The target is a MoaD/ThiS family protein from a Candidatus Bathyarchaeota archaeon, or possibly one domain of it: MRVKIRLLGVLRDAGGLKEMIIDAPDGSTVGSIIKQMMADDDAIRKALWDESVNSPIPNALIMLDGVEVNNLQGTKTPTQPNQELVLLSVVHGG

The starting binder is an antibody Fv: VH: QVQLQQSGAEVKKPGESLKISCKGSGYDSINWYIGWVRQMPGKGLEWMGIIRVRKSEARYSPSFQGQVTISADKSISTAYMQWSSLKASDTAMYYCARTLVTYDDDPDFTPFFLMDIWGQGTMVTVSS VL: DIQMTQSPSTLSASVGDRVTITCRASQSISDYLAWYQQKPGKAPKLLIYQATNLQSGVPSRFSGSESGTEFTLTISSLQPDDFATYYCQQYYEFPFTFGQGTKLEIK

Modelled complex:
Amino acid sequence: MRVKIRLLGVLRDAGGLKEMIIDAPDGSTVGSIIKQMMADDDAIRKALWDESVNSPIPNALIMLDGVEVNNLQGTKTPTQPNQELVLLSVVHGG
Amino acid sequence: QVQLQQSGAEVKKPGESLKISCKGSGYDSINWYIGWVRQMPGKGLEWMGIIRVRKSEARYSPSFQGQVTISADKSISTAYMQWSSLKASDTAMYYCARTLVTYDDDPDFTPFFLMDIWGQGTMVTVSS
Amino acid sequence: DIQMTQSPSTLSASVGDRVTITCRASQSISDYLAWYQQKPGKAPKLLIYQATNLQSGVPSRFSGSESGTEFTLTISSLQPDDFATYYCQQYYEFPFTFGQGTKLEIK
Repeated sequence: MRVKIRLLGVLRDAGGLKEMIIDAPDGSTVGSIIKQMMADDDAIRKALWDESVNSPIPNALIMLDGVEVNNLQGTKTPTQPNQELVLLSVVHGG
Repeated sequence: QVQLQQSGAEVKKPGESLKISCKGSGYDSINWYIGWVRQMPGKGLEWMGIIRVRKSEARYSPSFQGQVTISADKSISTAYMQWSSLKASDTAMYYCARTLVTYDDDPDFTPFFLMDIWGQGTMVTVSS
Repeated sequence: DIQMTQSPSTLSASVGDRVTITCRASQSISDYLAWYQQKPGKAPKLLIYQATNLQSGVPSRFSGSESGTEFTLTISSLQPDDFATYYCQQYYEFPFTFGQGTKLEIK
């Protein structure tokens, strides 16, 4: 199964790539797909992953085919072939 | 469509070196892993190791550590297995397999590797 | 290392039969278990992943189940194309060990 990721804001700068393709087993969740990306790139992981809550959610808006995942099942939302995830970083003050 | 093409059959003598290849095509994911499996004549499947092609990062089953070298050339999408000195007991079919990675919901980043697409195999025969 | 024990080693059956192959793990592997089919002279083919998920293109007569550390592959109505050797593999913990195989033969 193939899913596209598009990075916006500081995530794009951190990774140096604006788009990437992730292959995963059918039925993989948004969370699993995002973990694959972070496992490949420490700079993206540091910019995105909040270890206190074990989630990218506090630091990014995550949209699956234009729908924010917080309106779905969050990072446990299942993906389907050829969907697009858009991640936009949210900058937090000190 | 992902396909794996392995190099042709080899007939070798003990003590000789060998490098066999596994070339991928139709693959454009950032997380590309190739697993290697041995099958001795008339026997079952044995997991040998895995390589992350983009980073040339290999891990070996303890049973095969130090026995073979797994490597990759990402510029031509090819993984390799290499012996410095073949033994008769190395006679086997060697498969490569495209390996998908997945993660669960646990706080850690423990990867789980699934071999889904297999090459056709390379038969290696080592006899005096 | 996690040991995967398959049973039976050989199974004789007729076309149309319901067959079950069992794989037992030496410790918990969650649901990270795959089933493969291999015909003579051919590469293994993935049938089932994550214990119960059918790989794309695999006929619906194949199914997987789990109970604790025991996993089963079931073929609901055996076809001529199903005579092969079947392997389970755990992919929970390194190294990712296979079962010894079950040869399914024509009765």

The site runs from a strand (M20 to A24) through a loop (P25, D26) to a helical stretch (S32 to D40), with R45, W49, N54 and K76 also taking part. The antibody meets it mainly through its heavy chain (HC), with a little help from the light chain (LC). Each chain is numbered sequentially, and residues without HC or LC belong to the target.

All structures are computed, and each effect comes from comparing modelled interfaces, so nothing is measured. Each design is judged against the parent, the best design so far.

## Histidine at HC 102

What does HC T102H do in CDR-H3? It is expected to hurt badly. In the parent, HC T102 rests on P25 and hydrogen-bonds to S32, whereas the mutant has no reliable placement on the target. An imidazole ring may be too bulky for this spot between loop and helix.

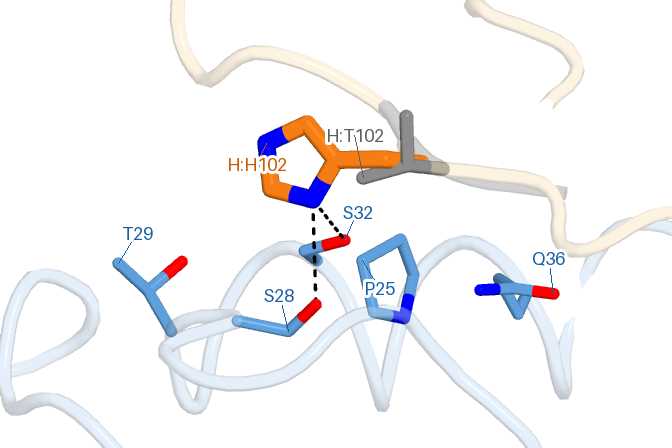
HC T102H near P25, S28, T29, S32 and Q36, with the old side chain gray, the new one orange and target residues blue. Throughout, dashed lines are the polar contacts of just the one model drawn; the text follows the consensus of the predictions, so the two can differ.

## Histidine at HC 103

How does the same residue fare next door, as HC Y103H? This too is expected to hurt greatly, leaving the binding mode uncertain. HC Y103 lies against K35 and Q36 while its backbone hydrogen-bonds to S32. The smaller, more polar histidine probably covers those long side chains less well.

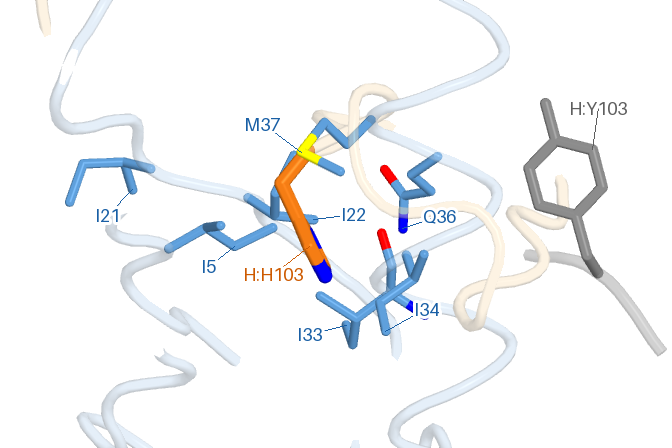
HC Y103H, laid onto the parent's pose, with I5, I21, I22, I33, I34, Q36 and M37.

## Leucine at HC 102

What about an aliphatic side chain, with HC T102L? Again the mutation is expected to hurt severely, and no dependable complex emerges. Leucine could in principle suit the ring of P25, but it is larger than threonine and has no hydroxyl for S32. Either difference could matter.

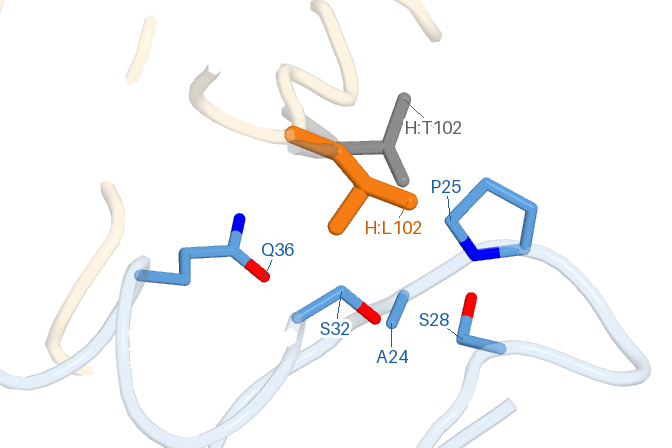
HC T102L beside A24, P25, S28, S32 and Q36.

## Glutamate at HC 105

Does lengthening a CDR-H3 acid, through HC D105E, matter? It is expected to make little difference. Aspartate and glutamate both lie against K76 and both offer a negative charge to that lysine, so the extra methylene seems easily accommodated. The parent stays.

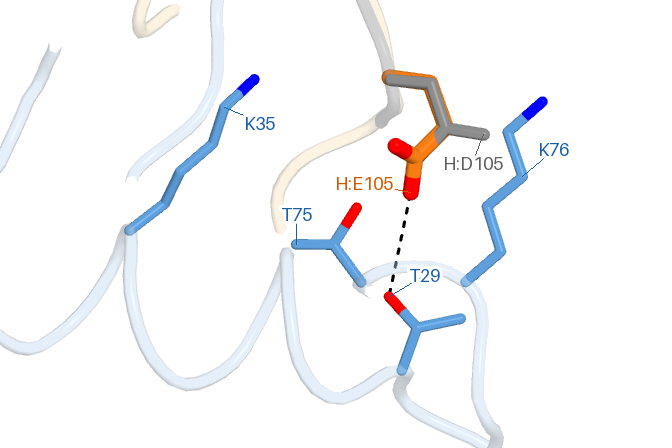
HC D105E with T29, K35, T75 and K76.

## Isoleucine at HC 29

How does CDR-H1 take HC S29I? It is expected to hurt a great deal. HC S29 touches D23 and hydrogen-bonds to the backbone of I21 and D23, while the mutant cannot be placed with confidence. Exposed strand backbone favors polar partners, and isoleucine likely crowds it without offering a hydroxyl.

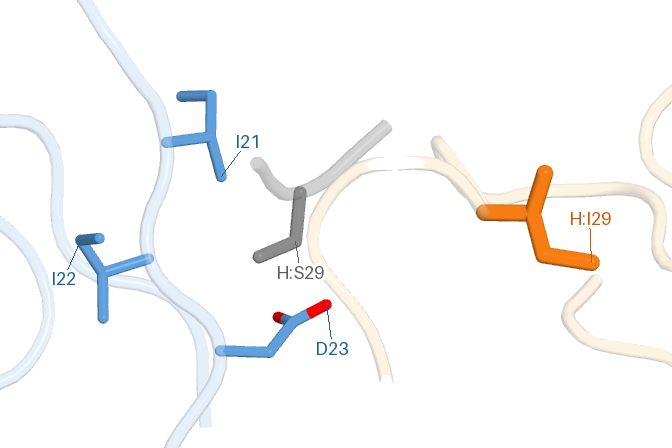
HC S29I, laid onto the parent's pose, beside I21, I22 and D23.

## Hydrophobic exchanges in both chains

What comes of HC Y103F/F109L/M115I with LC Y32V? Together they are expected to hurt heavily, and the pose becomes unreliable. HC F109 spreads across K35, M38, R45 and W49, a surface leucine would probably cover less fully. HC Y103F keeps the ring but drops the hydroxyl, and HC M115 and LC Y32 have no lasting target contact. No single mutation can be blamed.

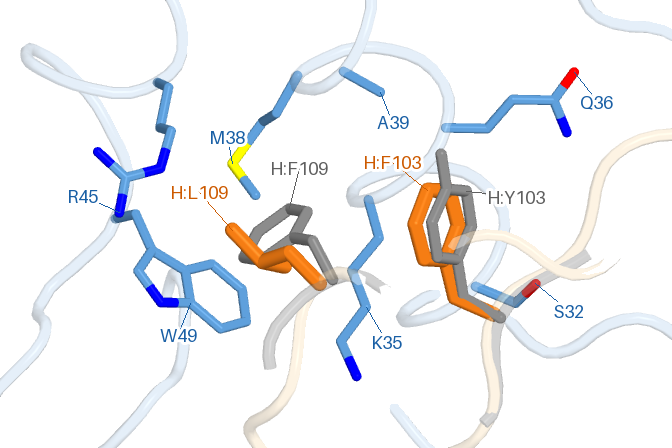
HC Y103F/F109L with S32, K35, Q36, M38, A39, R45 and W49.

## Tyrosine at HC 114

What follows from HC L114Y, late in CDR-H3? This mutation is expected to hurt sharply. HC L114 joins HC L100, HC T102 and LC Y49 around P25, and with tyrosine there is no convincing pose. Aromatic rings often stack well on proline, but this cluster may have no room for another.

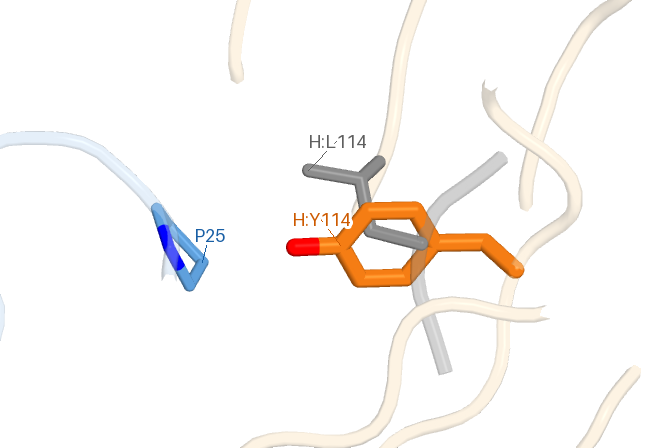
HC L114Y next to P25.

## Valine at HC 102

Is the outcome different with HC T102V, which keeps threonine's shape? No, it is also expected to hurt badly, with no trustworthy pose. Valine merely trades the hydroxyl for a methyl, so bulk alone cannot explain this position. Histidine, leucine and valine all lack that hydroxyl, which suggests a small polar group matters near S32.

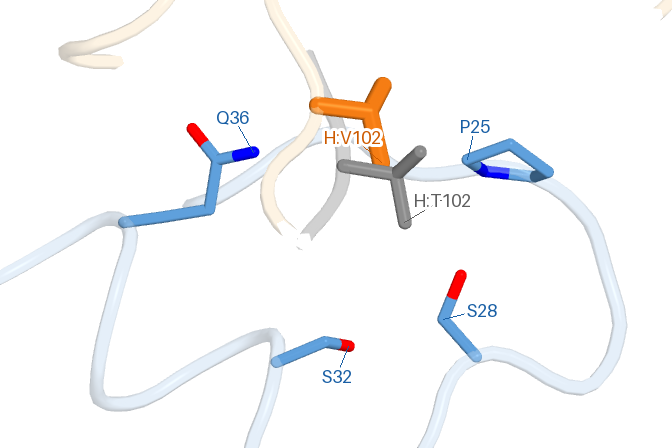
HC T102V with P25, S28, S32 and Q36.

## Valine at HC 30

What happens when HC I30V removes one carbon from CDR-H1? Small as it is, the mutation is expected to hurt greatly. HC I30 nestles against M20, I22 and D40 and pairs its backbone with that of I21, but the mutant's placement is uncertain. Valine can make the same backbone bond, so poorer filling of this largely hydrophobic patch is the likelier cause.

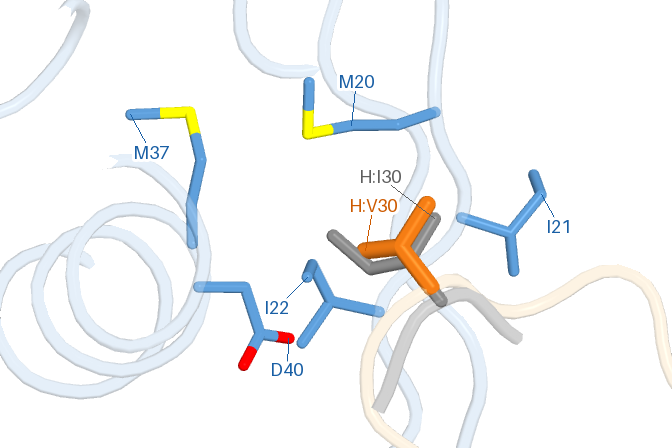
HC I30V among M20, I21, I22, M37 and D40.

## Larger side chains in both chains

How does HC V101L/D104Y/D108Y with LC Y49W fare? The combination is expected to hurt severely and yields no settled pose. In the parent, HC V101 touches and hydrogen-bonds to Q36, the backbones of HC D104 and HC D108 bond to K35, and LC Y49 meets P25 and D26. Added bulk or lost negative charge near K35 could be responsible, but these are not separated.

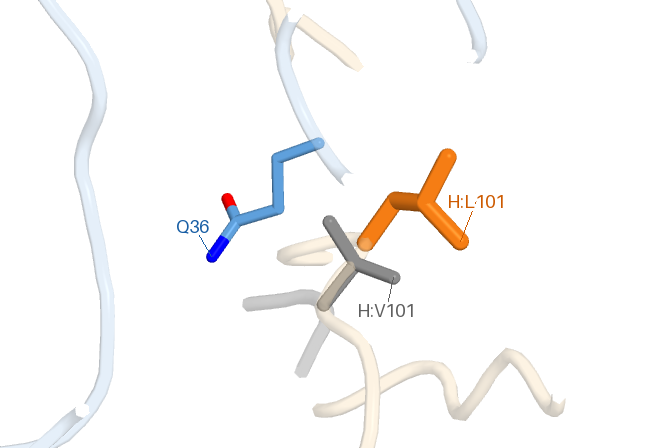
HC V101L, one of this design's mutations, beside Q36.

## Charged residues in the heavy chain

What is the effect of HC S29K/R98E/Y103R/D108E? It is expected to hurt heavily, leaving no credible complex. HC R98E turns a salt-bridge partner of D23 into a like charge, and HC Y103R brings positive charge toward K35. The hydroxyl of HC S29 also goes, while HC D108E keeps its charge. Several causes are plausible, and none is isolated.

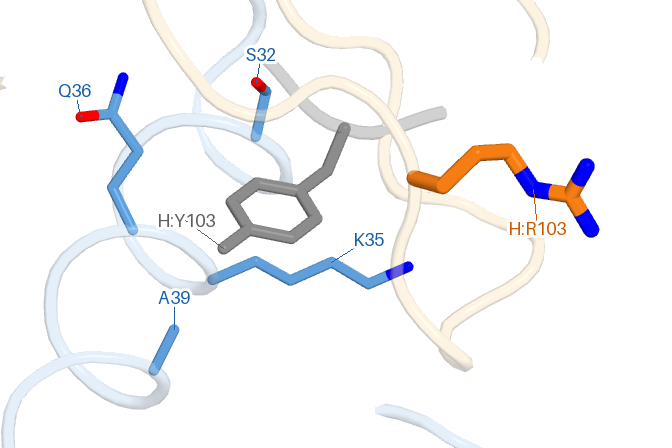
HC Y103R, laid onto the parent's pose, with S32, K35, Q36 and A39.

## Mutations across the heavy-chain loops

Where does HC S29V/N31Q/K55H/F109D lead? This design is expected to hurt the interface badly, and its pose is unresolved. Aspartate removes the ring that lies on M38 and W49, and valine removes the hydroxyl facing the strand. The other mutations alter HC N31, which hydrogen-bonds to Q36, and HC K55, which bonds to the D40 backbone. Their individual shares are unknown.

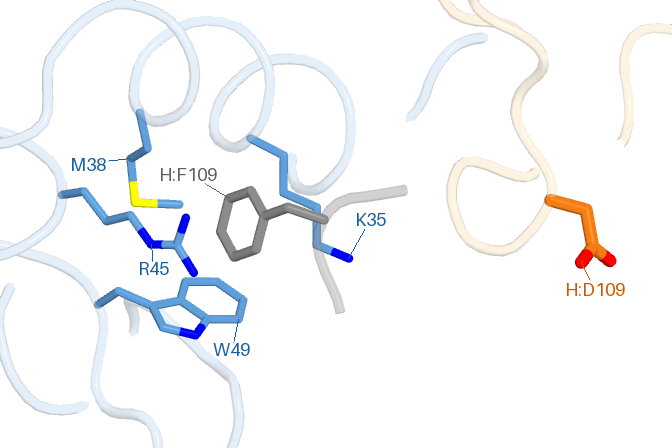
HC F109D, laid onto the parent's pose, with K35, M38, R45 and W49.

## Asparagine at HC 106

What does neutralizing a CDR-H3 acid with HC D106N do? It is expected to help, and this design becomes the parent. The backbone hydrogen bond to K35 persists, and elsewhere HC N31 now leans on Q36. Asparagine keeps aspartate's shape and may ease repulsion among the neighboring acids HC D104, HC D105 and HC D108, though the contacts alone do not establish this.

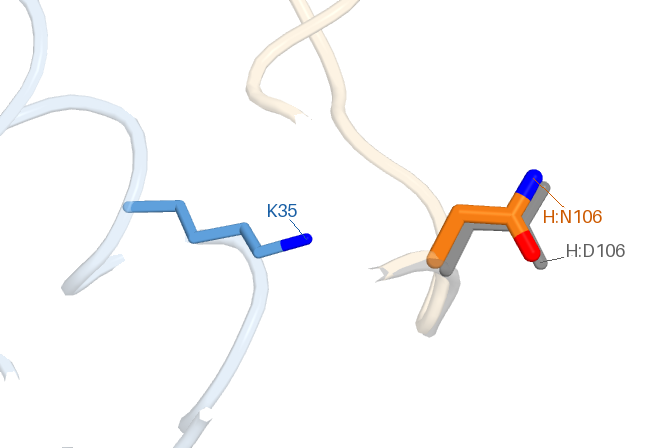
HC D106N beside K35.

## Phenylalanine at LC 49

And what of LC Y49F, in the framework? This mutation is expected to help, so it is carried forward alongside HC D106N. Tyrosine lies on P25 and hydrogen-bonds to the D26 backbone; phenylalanine keeps the P25 contact and gives up the bond. The ring appears to be the useful part, although the contacts do not show why losing the hydroxyl is a gain.

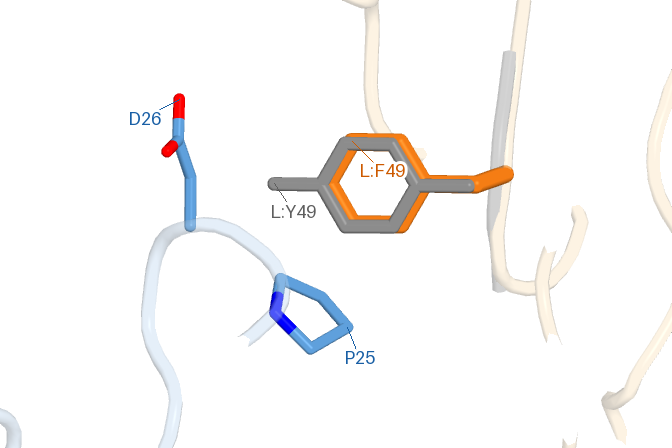
LC Y49F with P25 and D26.

## Paired mutations in each chain

How does HC R98H/D105E with LC I29V/E93S compare? The set is expected to help, and all four mutations enter the parent. Histidine only grazes D23, where arginine formed a salt bridge. HC D105 by now has a salt bridge to K76, which glutamate keeps while also lying against the lysine. Neither LC position contacts the target steadily, before or after. HC D105E alone was about neutral in an earlier parent, so the credit stays with the group.

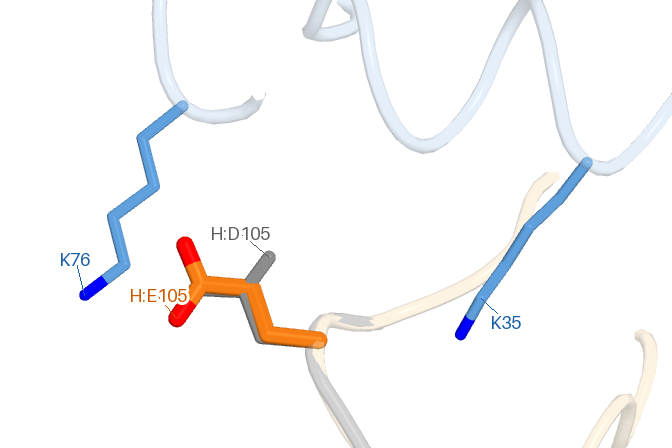
HC D105E, one of this design's mutations, with K35 and K76.

## Alanine at LC 94

Does removing a CDR-L3 ring with LC F94A register? Predicted binding is essentially unchanged. Neither phenylalanine nor alanine keeps up a contact with the target, which probably explains the indifference. The parent retains LC F94.

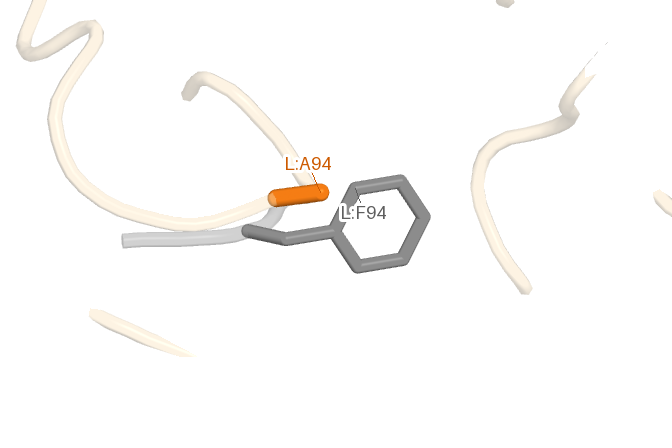
LC F94A, with no target residue close enough to be drawn.

## Acidic and smaller side chains

What results from HC I30E/T102S/F109L with LC F49V? They are expected to hurt greatly, and the complex loses its well-defined pose. Glutamate puts a charge by M20 and I22, close to the acidic D40. Serine keeps a hydroxyl but loses a methyl beside P25, the remaining contact of HC T102. Leucine and valine replace rings that cover the M38/W49 patch and P25/D26, respectively. Any of these could contribute.

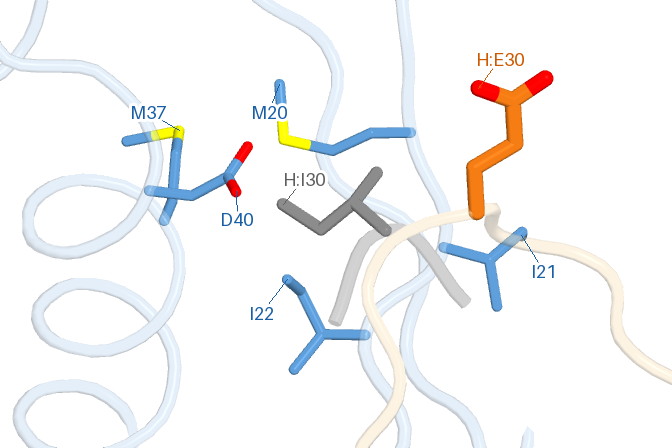
HC I30E, laid onto the parent's pose, among M20, I21, I22, M37 and D40.

## What the target asks of a binder

The best design carries HC R98H/D105E/D106N and LC I29V/Y49F/E93S, and is predicted to bind far better than the start, with a confidently modelled interface: VH: QVQLQQSGAEVKKPGESLKISCKGSGYDSINWYIGWVRQMPGKGLEWMGIIRVRKSEARYSPSFQGQVTISADKSISTAYMQWSSLKASDTAMYYCAHTLVTYDENPDFTPFFLMDIWGQGTMVTVSS VL: DIQMTQSPSTLSASVGDRVTITCRASQSVSDYLAWYQQKPGKAPKLLIFQATNLQSGVPSRFSGSESGTEFTLTISSLQPDDFATYYCQQYYSFPFTFGQGTKLEIK

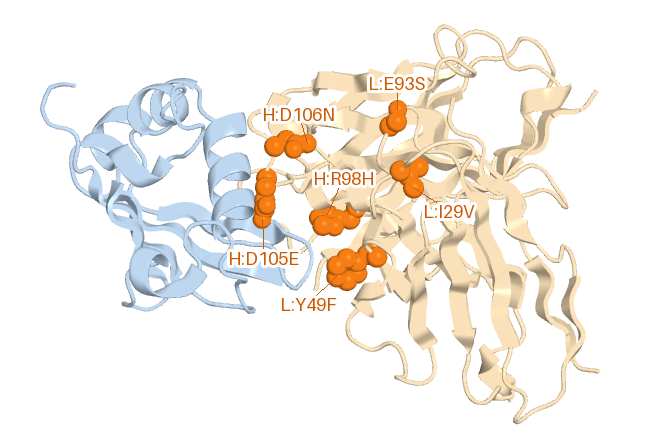
The final complex, with the target pale blue, the binder pale orange and side chains that differ from the start as orange spheres.

Along the strand, the predictions favor a small hydrogen-bonding serine at HC 29 and a full isoleucine at HC 30 against M20 and I22. Around P25 they favor leucine at HC 114, threonine at HC 102 and phenylalanine at LC 49. The final model lacks the hydrogen bond from HC T102 to S32, so that bond may not be the whole reason threonine is preferred.

On the helix, they favor keeping HC Y103 against K35 and Q36, with the backbone of HC D104, HC N106 and HC D108 holding K35, and a neutral amide at HC 106. HC F109 covers the patch around M38 and W49, though it is only ever mutated in combination. The final salt bridges join HC D28 to R2, HC R52 to D40 and HC E105 to K76; the one from HC R98 to D23 appears dispensable.

The predictions argue against hydrophobic replacements for the hydroxyl-bearing HC S29 and HC T102, extra bulk around P25, and smaller side chains at HC 30 or HC 103. Even a conservative mutation can be costly at these positions, while the expected gains come from modest changes that leave the central packing in place.